Engineer: The target is ribonuclease HI from Brochothrix: MISLYVDGASAGNPGNSGIGVVILHNNQQQQLNKTIGRYTNHEAEFLAAIWGLEQCKEIESSVIRLFSDSQAVISAIEKRYAKKEPYAAYLQTILTLLDTYELVFCNWIPRDKNKKADQLARAAIVKSID

The starting binder is a nanobody: QVQLVESGGGMVQPGGSLRLSCAASGFTIKDRWLSWVRRAPGKGPEWVSDILIMIGLTWYADSVKGRFTISRDNAKNTLYLQMNSLKPEDTALYYCARRPIGPDLDYKHWGQGTQVTVSS

Structure prediction before any mutation:
Amino acid sequence: MISLYVDGASAGNPGNSGIGVVILHNNQQQQLNKTIGRYTNHEAEFLAAIWGLEQCKEIESSVIRLFSDSQAVISAIEKRYAKKEPYAAYLQTILTLLDTYELVFCNWIPRDKNKKADQLARAAIVKSID
Amino acid sequence: QVQLVESGGGMVQPGGSLRLSCAASGFTIKDRWLSWVRRAPGKGPEWVSDILIMIGLTWYADSVKGRFTISRDNAKNTLYLQMNSLKPEDTALYYCARRPIGPDLDYKHWGQGTQVTVSS
Repeated sequence: MISLYVDGASAGNPGNSGIGVVILHNNQQQQLNKTIGRYTNHEAEFLAAIWGLEQCKEIESSVIRLFSDSQAVISAIEKRYAKKEPYAAYLQTILTLLDTYELVFCNWIPRDKNKKADQLARAAIVKSID
Repeated sequence: QVQLVESGGGMVQPGGSLRLSCAASGFTIKDRWLSWVRRAPGKGPEWVSDILIMIGLTWYADSVKGRFTISRDNAKNTLYLQMNSLKPEDTALYYCARRPIGPDLDYKHWGQGTQVTVSS
């Protein structure tokens, strides 16, 4: 079973953005981040979910738990619907990645339960020197 | 087995152009987030460009913006890097990768790469 924690952070709305992920599998932890350029807060959260799921493709598991502190991301996944671009395209990418698993759990968590992913995302903003 | 094979490198003069190819086998690129990375002589790996293929979203390092273009051909399962206005600083061994390089990442599926040499 994979447990995947994702967070996006932006220095403005839009602003310089970073994404952070924590991957737990077989008592091992990976902590990853990436600078993604200028995005809104909501876009950064969706891109964090995409990037996190992409990193998990290197891990063999039939079961994944996705954790996000973005109600926008979790609600879109639960409804399998987002009205506007770019969110509709981001959501379709997320669903395609999730559909490769036999069992998927997607849970909203409060920010204070997602501190490591948030720290990773914010650190990626600081690395972003234009 | 998963394999990425880079080609299209060579020697060019400053201001010249090259197109690099990355042929993938053992997986389909159409729904992947892929990277170009380079290693200059005596230096560590440097990220060049990313693509999220499904939606065509692309990213570039500041040092290559406006000169390099990442693209793909899903039917050929191949990633491309068009390099224009080449500079001596672009001299490096170029790799495509399935995972971005970071301090906590294991490198996977690194081939020999393809050598680009820009000489004045």

Where do they meet?

Analyst: On a surface of helices and strands. Binder Trp33, in CDR1, lies against target Lys34, Ile50, Trp51 and Glu54. CDR2 reaches the target's Ile36 and Tyr39 and the helix bearing Ala89 to Thr96, while basic binder residues pair with target Glu54 and Glu58. Numbering is sequential along each chain, rather than by an antibody scheme. All structures and binding outcomes here are computed predictions, not measurements.

Engineer: What does the first trial, alanine in place of binder Asp104 in CDR3, do?

Analyst: It is predicted to diminish binding. Asp104 has no stable target contact, yet the variant cannot be placed reliably, so the contacts leave this unexplained.

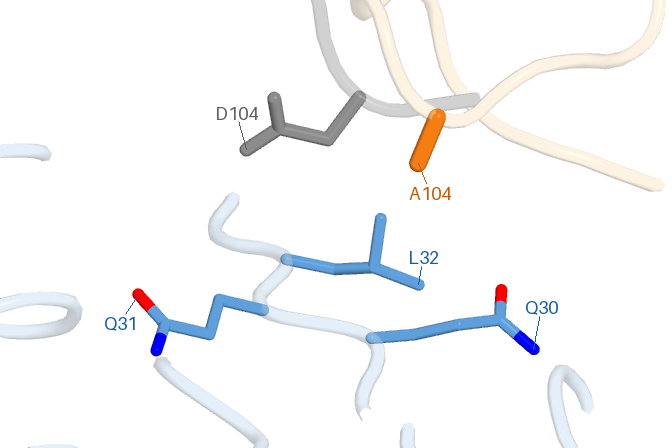
Alanine (orange) in place of binder Asp104 (gray), with target Gln30, Gln31 and Leu32 (blue). Dashes in these pictures mark polar contacts in a single prediction; a bond that most other predictions lack is treated as absent in the text.

Engineer: And leucine in place of Trp33 in CDR1?

Analyst: That variant is predicted to bind far worse. Tryptophan's broad packing and backbone hydrogen bond to target Glu54 give way to an uncertain pose. Leucine is probably too small to cover that surface.

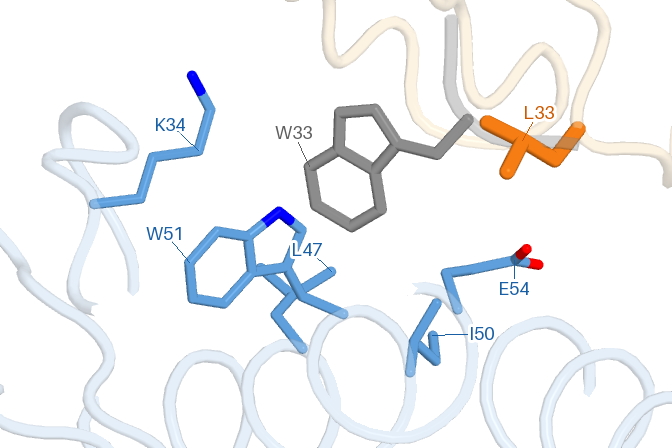
Leucine in place of binder Trp33, with target Lys34, Ile50, Trp51 and Glu54.

Engineer: What about leucine in place of Lys108 in CDR3?

Analyst: Predicted binding is worse. Leucine still rests against target Glu58 but cannot form lysine's salt bridge, the likely cost. Binder Arg32 also stops packing against target Glu54.

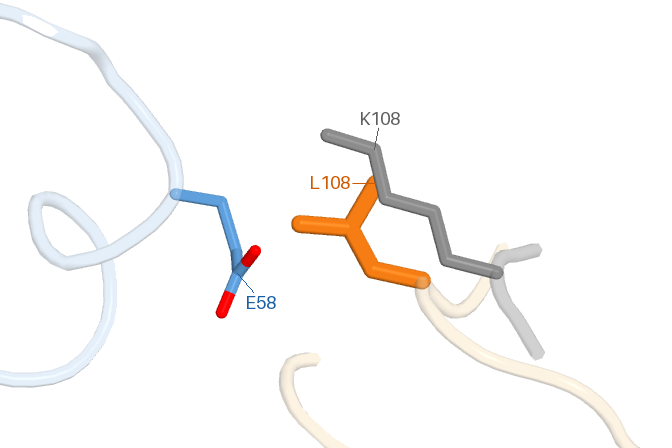
Leucine in place of binder Lys108, with target Glu58.

Engineer: How does tyrosine in place of binder Trp33 fare?

Analyst: It is predicted to bind about equally well, so the starting design remains the incumbent. Tyrosine keeps most of tryptophan's contacts, losing target Ile50 but adding hydrogen bonds to Lys34 and Trp51. The pose shifts: CDR2 gains packing, while binder Arg32 loses its salt bridge to target Glu54. These changes may cancel out.

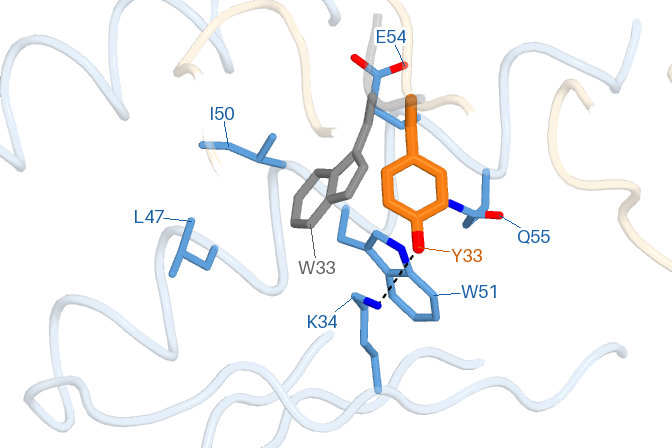
Tyrosine in place of binder Trp33, with target Lys34, Ile50, Trp51 and Glu54.

Engineer: And methionine in place of binder Trp33?

Analyst: It is predicted to diminish binding sharply, leaving no dependable pose. Given the leucine and tyrosine results, this patch seems to need a broad aromatic ring beyond mere hydrophobicity.

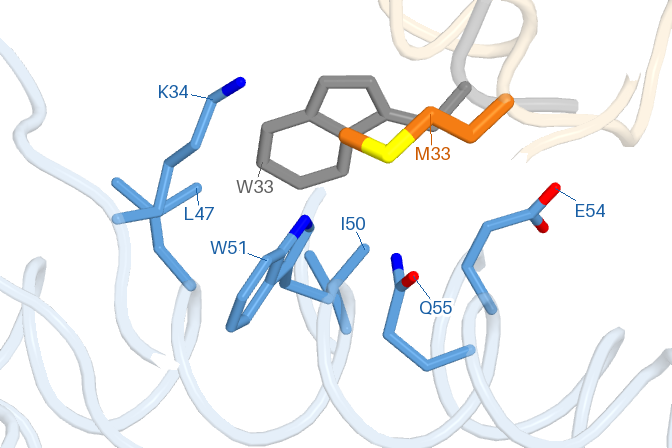
Methionine in place of binder Trp33, with target Lys34, Ile50, Trp51 and Glu54.

Engineer: What comes of glutamine in place of Pro100 in CDR3?

Analyst: This design is predicted to bind better and becomes the incumbent. Glutamine keeps proline's packing against target Trp51, hydrogen-bonds to the backbone of target Asn33, and uses its own backbone to bond with target Gln55. Proline has neither a polar side chain nor a backbone NH, which may explain the gain.

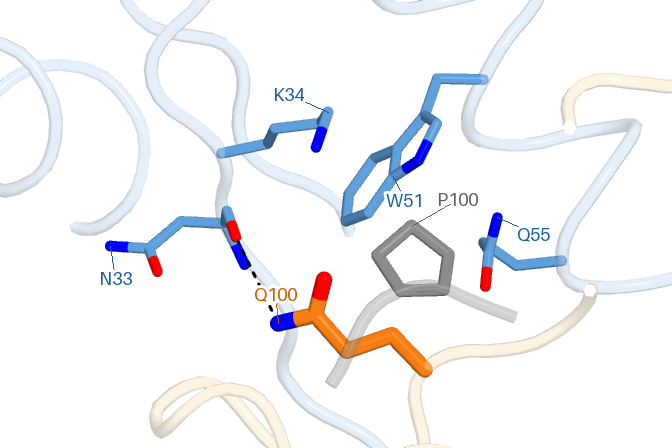
Glutamine in place of binder Pro100, with target Asn33, Trp51 and Gln55.

Engineer: On that design, what about tyrosine in place of Arg32 in CDR1?

Analyst: It is predicted to bind worse. Tyrosine stays against target Lys57 and removes a repulsion there, but gives up the salt bridge to target Glu54. Binder Leu52 also leaves target Ile50. New hydrogen bonds elsewhere apparently fail to compensate.

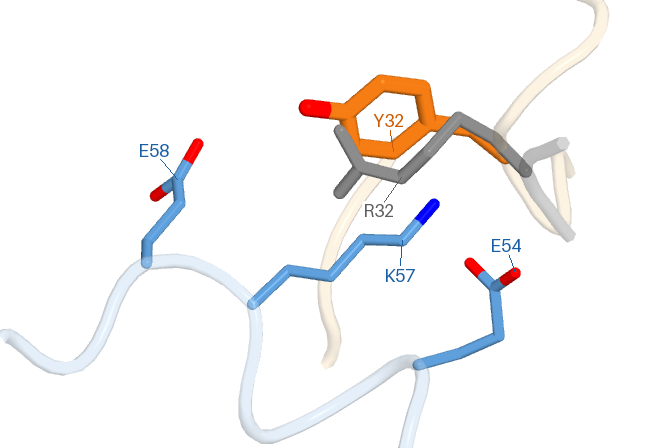
Tyrosine in place of binder Arg32, with target Glu54, Lys57 and Glu58.

Engineer: And arginine in place of Gly102 in CDR3?

Analyst: The substitution is predicted to diminish binding. Glycine grazes target Leu32, and arginine only brushes Leu32 and Gln30, so contacts explain little. The loop may need glycine's flexibility.

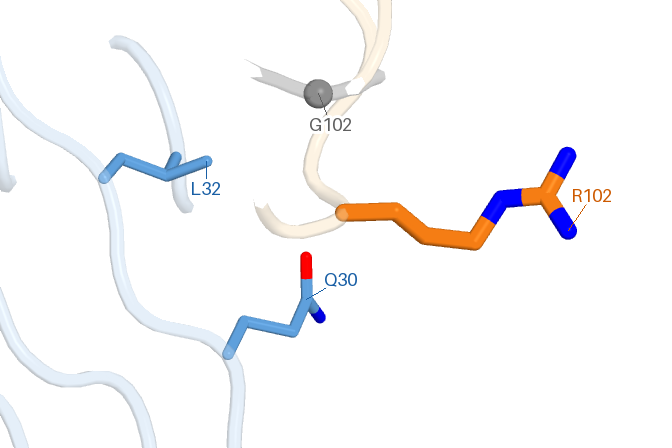
Arginine in place of binder Gly102, with target Gln30 and Leu32 and the old binder laid onto the new pose.

Engineer: What happens with lysine in place of Asp31 in CDR1, plus alanine in place of Gly102 in CDR3?

Analyst: Together they are predicted to diminish binding greatly. Both original residues touch the target only lightly in the incumbent, yet the variant has no reliable placement. The new lysine might repel target Lys57, or alanine might strain the loop; this trial cannot separate them.

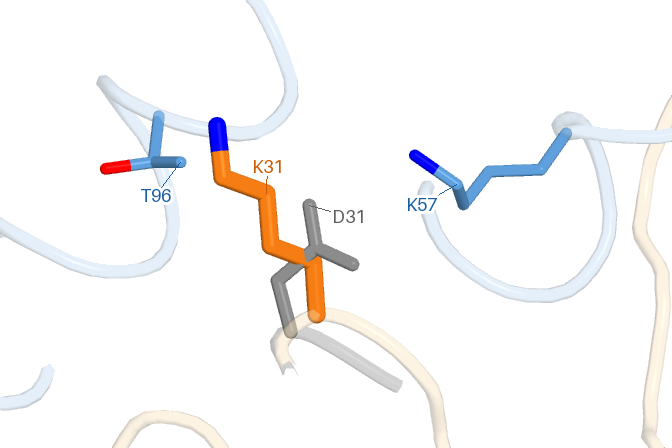
Lysine in place of binder Asp31, with target Lys57 and Thr96 and the variant laid onto the earlier design's pose.

Engineer: How about leucine in place of Ile55 in CDR2, with threonine in place of Pro103 in CDR3?

Analyst: The pair is predicted to boost binding, and both join the incumbent. Leucine, like isoleucine, sits against target Ala89 and Tyr90. Where proline skims the surface, threonine packs against target Leu32 and Asn33, and its backbone hydrogen-bonds to target Lys127. Binder Arg99 also gains a bond to the backbone of target Gln55. Neither substitution can be credited alone.

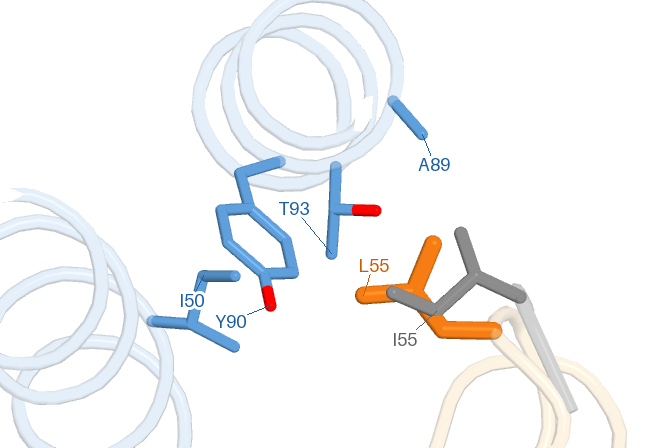
Leucine in place of binder Ile55, with target Ile50, Ala89, Tyr90 and Thr93.

Engineer: Then leucine in place of binder Thr103?

Analyst: It is predicted to bind worse. Leucine packs against target Gln31, Leu32 and Leu120, but the bond to Lys127 disappears. So do hydrogen bonds from binder Gln100 to target Asn33 and binder Tyr107 to target Lys34. The extra bulk may displace the loop.

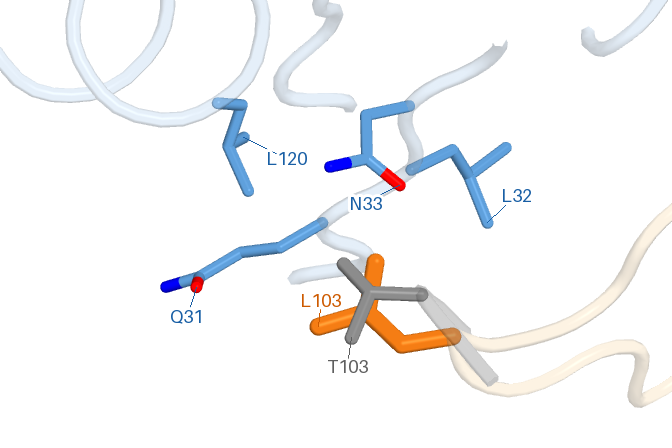
Leucine in place of binder Thr103, with target Gln31, Leu32, Asn33 and Leu120.

Engineer: What does arginine in place of binder Gln100 do?

Analyst: Predicted binding is far worse. Arginine keeps the backbone bond to target Gln55 but loses Asn33 and Trp51. Binder Thr103 also lets go of target Leu32 and Lys127, suggesting that a longer, charged side chain unsettles this stretch of CDR3.

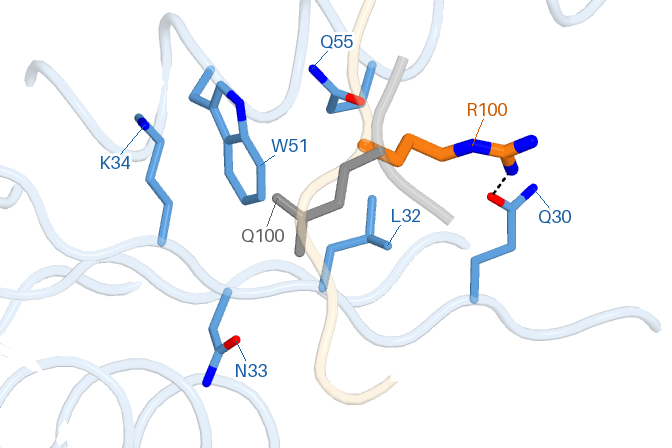
Arginine in place of binder Gln100, with target Leu32, Asn33, Trp51 and Gln55.

Engineer: And threonine in place of Met54 in CDR2, with tyrosine in place of Gly102 in CDR3?

Analyst: That design is predicted to bind far worse, and its pose is uncertain. Threonine may be too short to reach target Thr93 and Thr96 as methionine does, or tyrosine may crowd the loop near target Gln31 and Leu32. Either or both could be responsible.

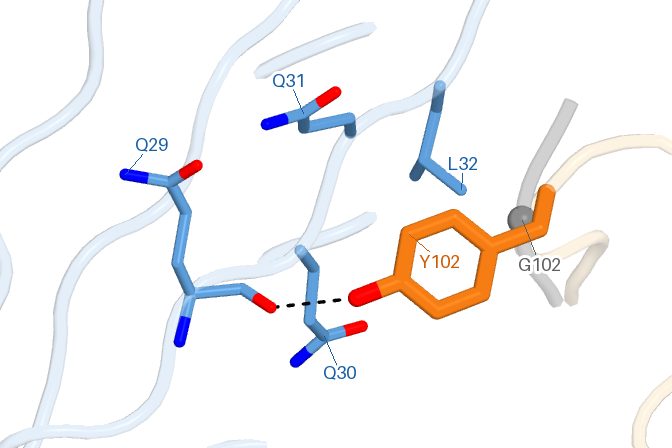
Tyrosine in place of binder Gly102, with target Gln29, Gln30, Gln31 and Leu32.

Engineer: What about valine in place of Leu57 in CDR2?

Analyst: It is predicted to diminish binding. Leucine brushes target Tyr39, Leu47 and Tyr90, whereas the shorter valine reaches only Tyr39. Such faint contacts offer only a tentative explanation.

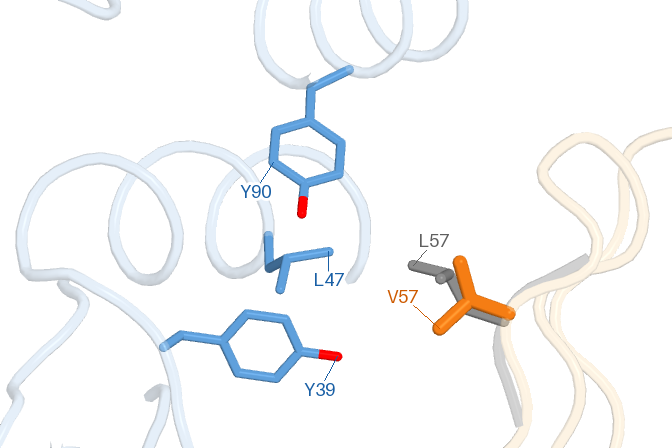
Valine in place of binder Leu57, with target Tyr39, Leu47 and Tyr90.

Engineer: And glycine in place of Arg99 in CDR3?

Analyst: This design is predicted to bind far better and becomes the incumbent. Arginine hydrogen-bonds to target Gln30 and Gln55 and lies against Glu58, while glycine hardly meets the target. Elsewhere, binder Trp33 gains packing with target Ile36, and binder Met54 with target Leu97, while the charge of binder Arg32 no longer sits close to target Lys57. A smaller, more flexible residue may let the other loops settle. Binder Tyr107 loses its bond to target Lys34, so that bond seems dispensable.

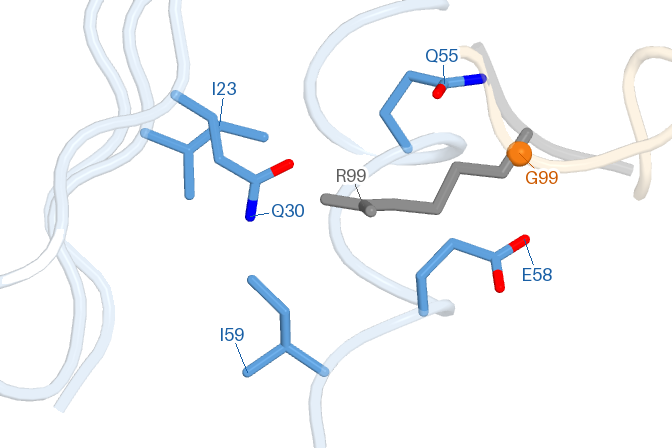
Glycine in place of binder Arg99, with target Gln30, Gln55 and Glu58.

Engineer: What about histidine in place of binder Trp33, with methionine in place of binder Gly102?

Analyst: They are predicted to diminish binding markedly. Histidine keeps target Lys34 and Trp51 but loses Ile36, Ile50 and Glu54, and methionine finds no lasting contact. Binder Arg32's salt bridge to target Glu54 and binder Trp59's bond to target Tyr39 also go. The smaller ring is a plausible cause, though methionine may contribute.

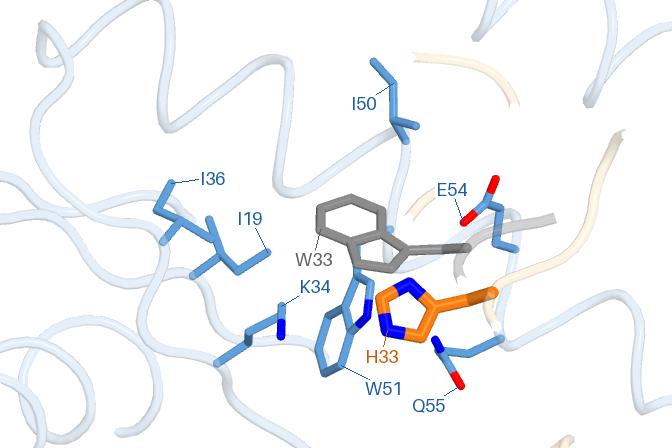
Histidine in place of binder Trp33, with target Lys34, Ile36, Ile50, Trp51 and Glu54.

Engineer: Which design is best overall?

Analyst: The one carrying Leu55, Gly99, Gln100 and Thr103, which has a confidently modelled interface and is predicted to bind far better than the start: QVQLVESGGGMVQPGGSLRLSCAASGFTIKDRWLSWVRRAPGKGPEWVSDILIMLGLTWYADSVKGRFTISRDNAKNTLYLQMNSLKPEDTALYYCARGQIGTDLDYKHWGQGTQVTVSS

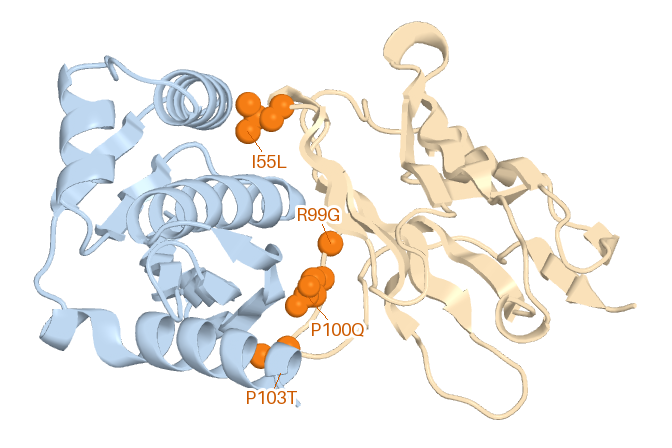
The final complex, with the target pale blue, the binder pale orange and side chains that differ from the start as orange spheres.

Engineer: So what does this target want from a binder?

Analyst: The predictions favor a large aromatic, tryptophan or tyrosine, at binder position 33, facing target Lys34, Trp51 and Glu54. Beside it, hydrophobic binder residues Leu52, Met54 and Leu55 cover target Ile50 and the helix from Ala89 to Leu97, while binder Trp59 hydrogen-bonds to target Ile36 and Tyr39.

They also favor complementary charges: binder Arg32, Arg98 and Lys108 near target Glu54 and Glu58, and binder Asp31 and Asp50 opposite target Lys57 and Lys34. Of these, only Arg32 and Lys108 are tested individually. In CDR3, they prefer glycine at 99, glutamine at 100 to reach the target backbone, and threonine over leucine at 103.

On the binder, the predictions argue against aliphatic residues at 33, removing the charge at 32, 104 or 108, shortening Leu57, and arginine at 99, 100 or 102. Every variant replacing Gly102 fares worse, though only arginine is tried alone, so glycine is the cautious choice there.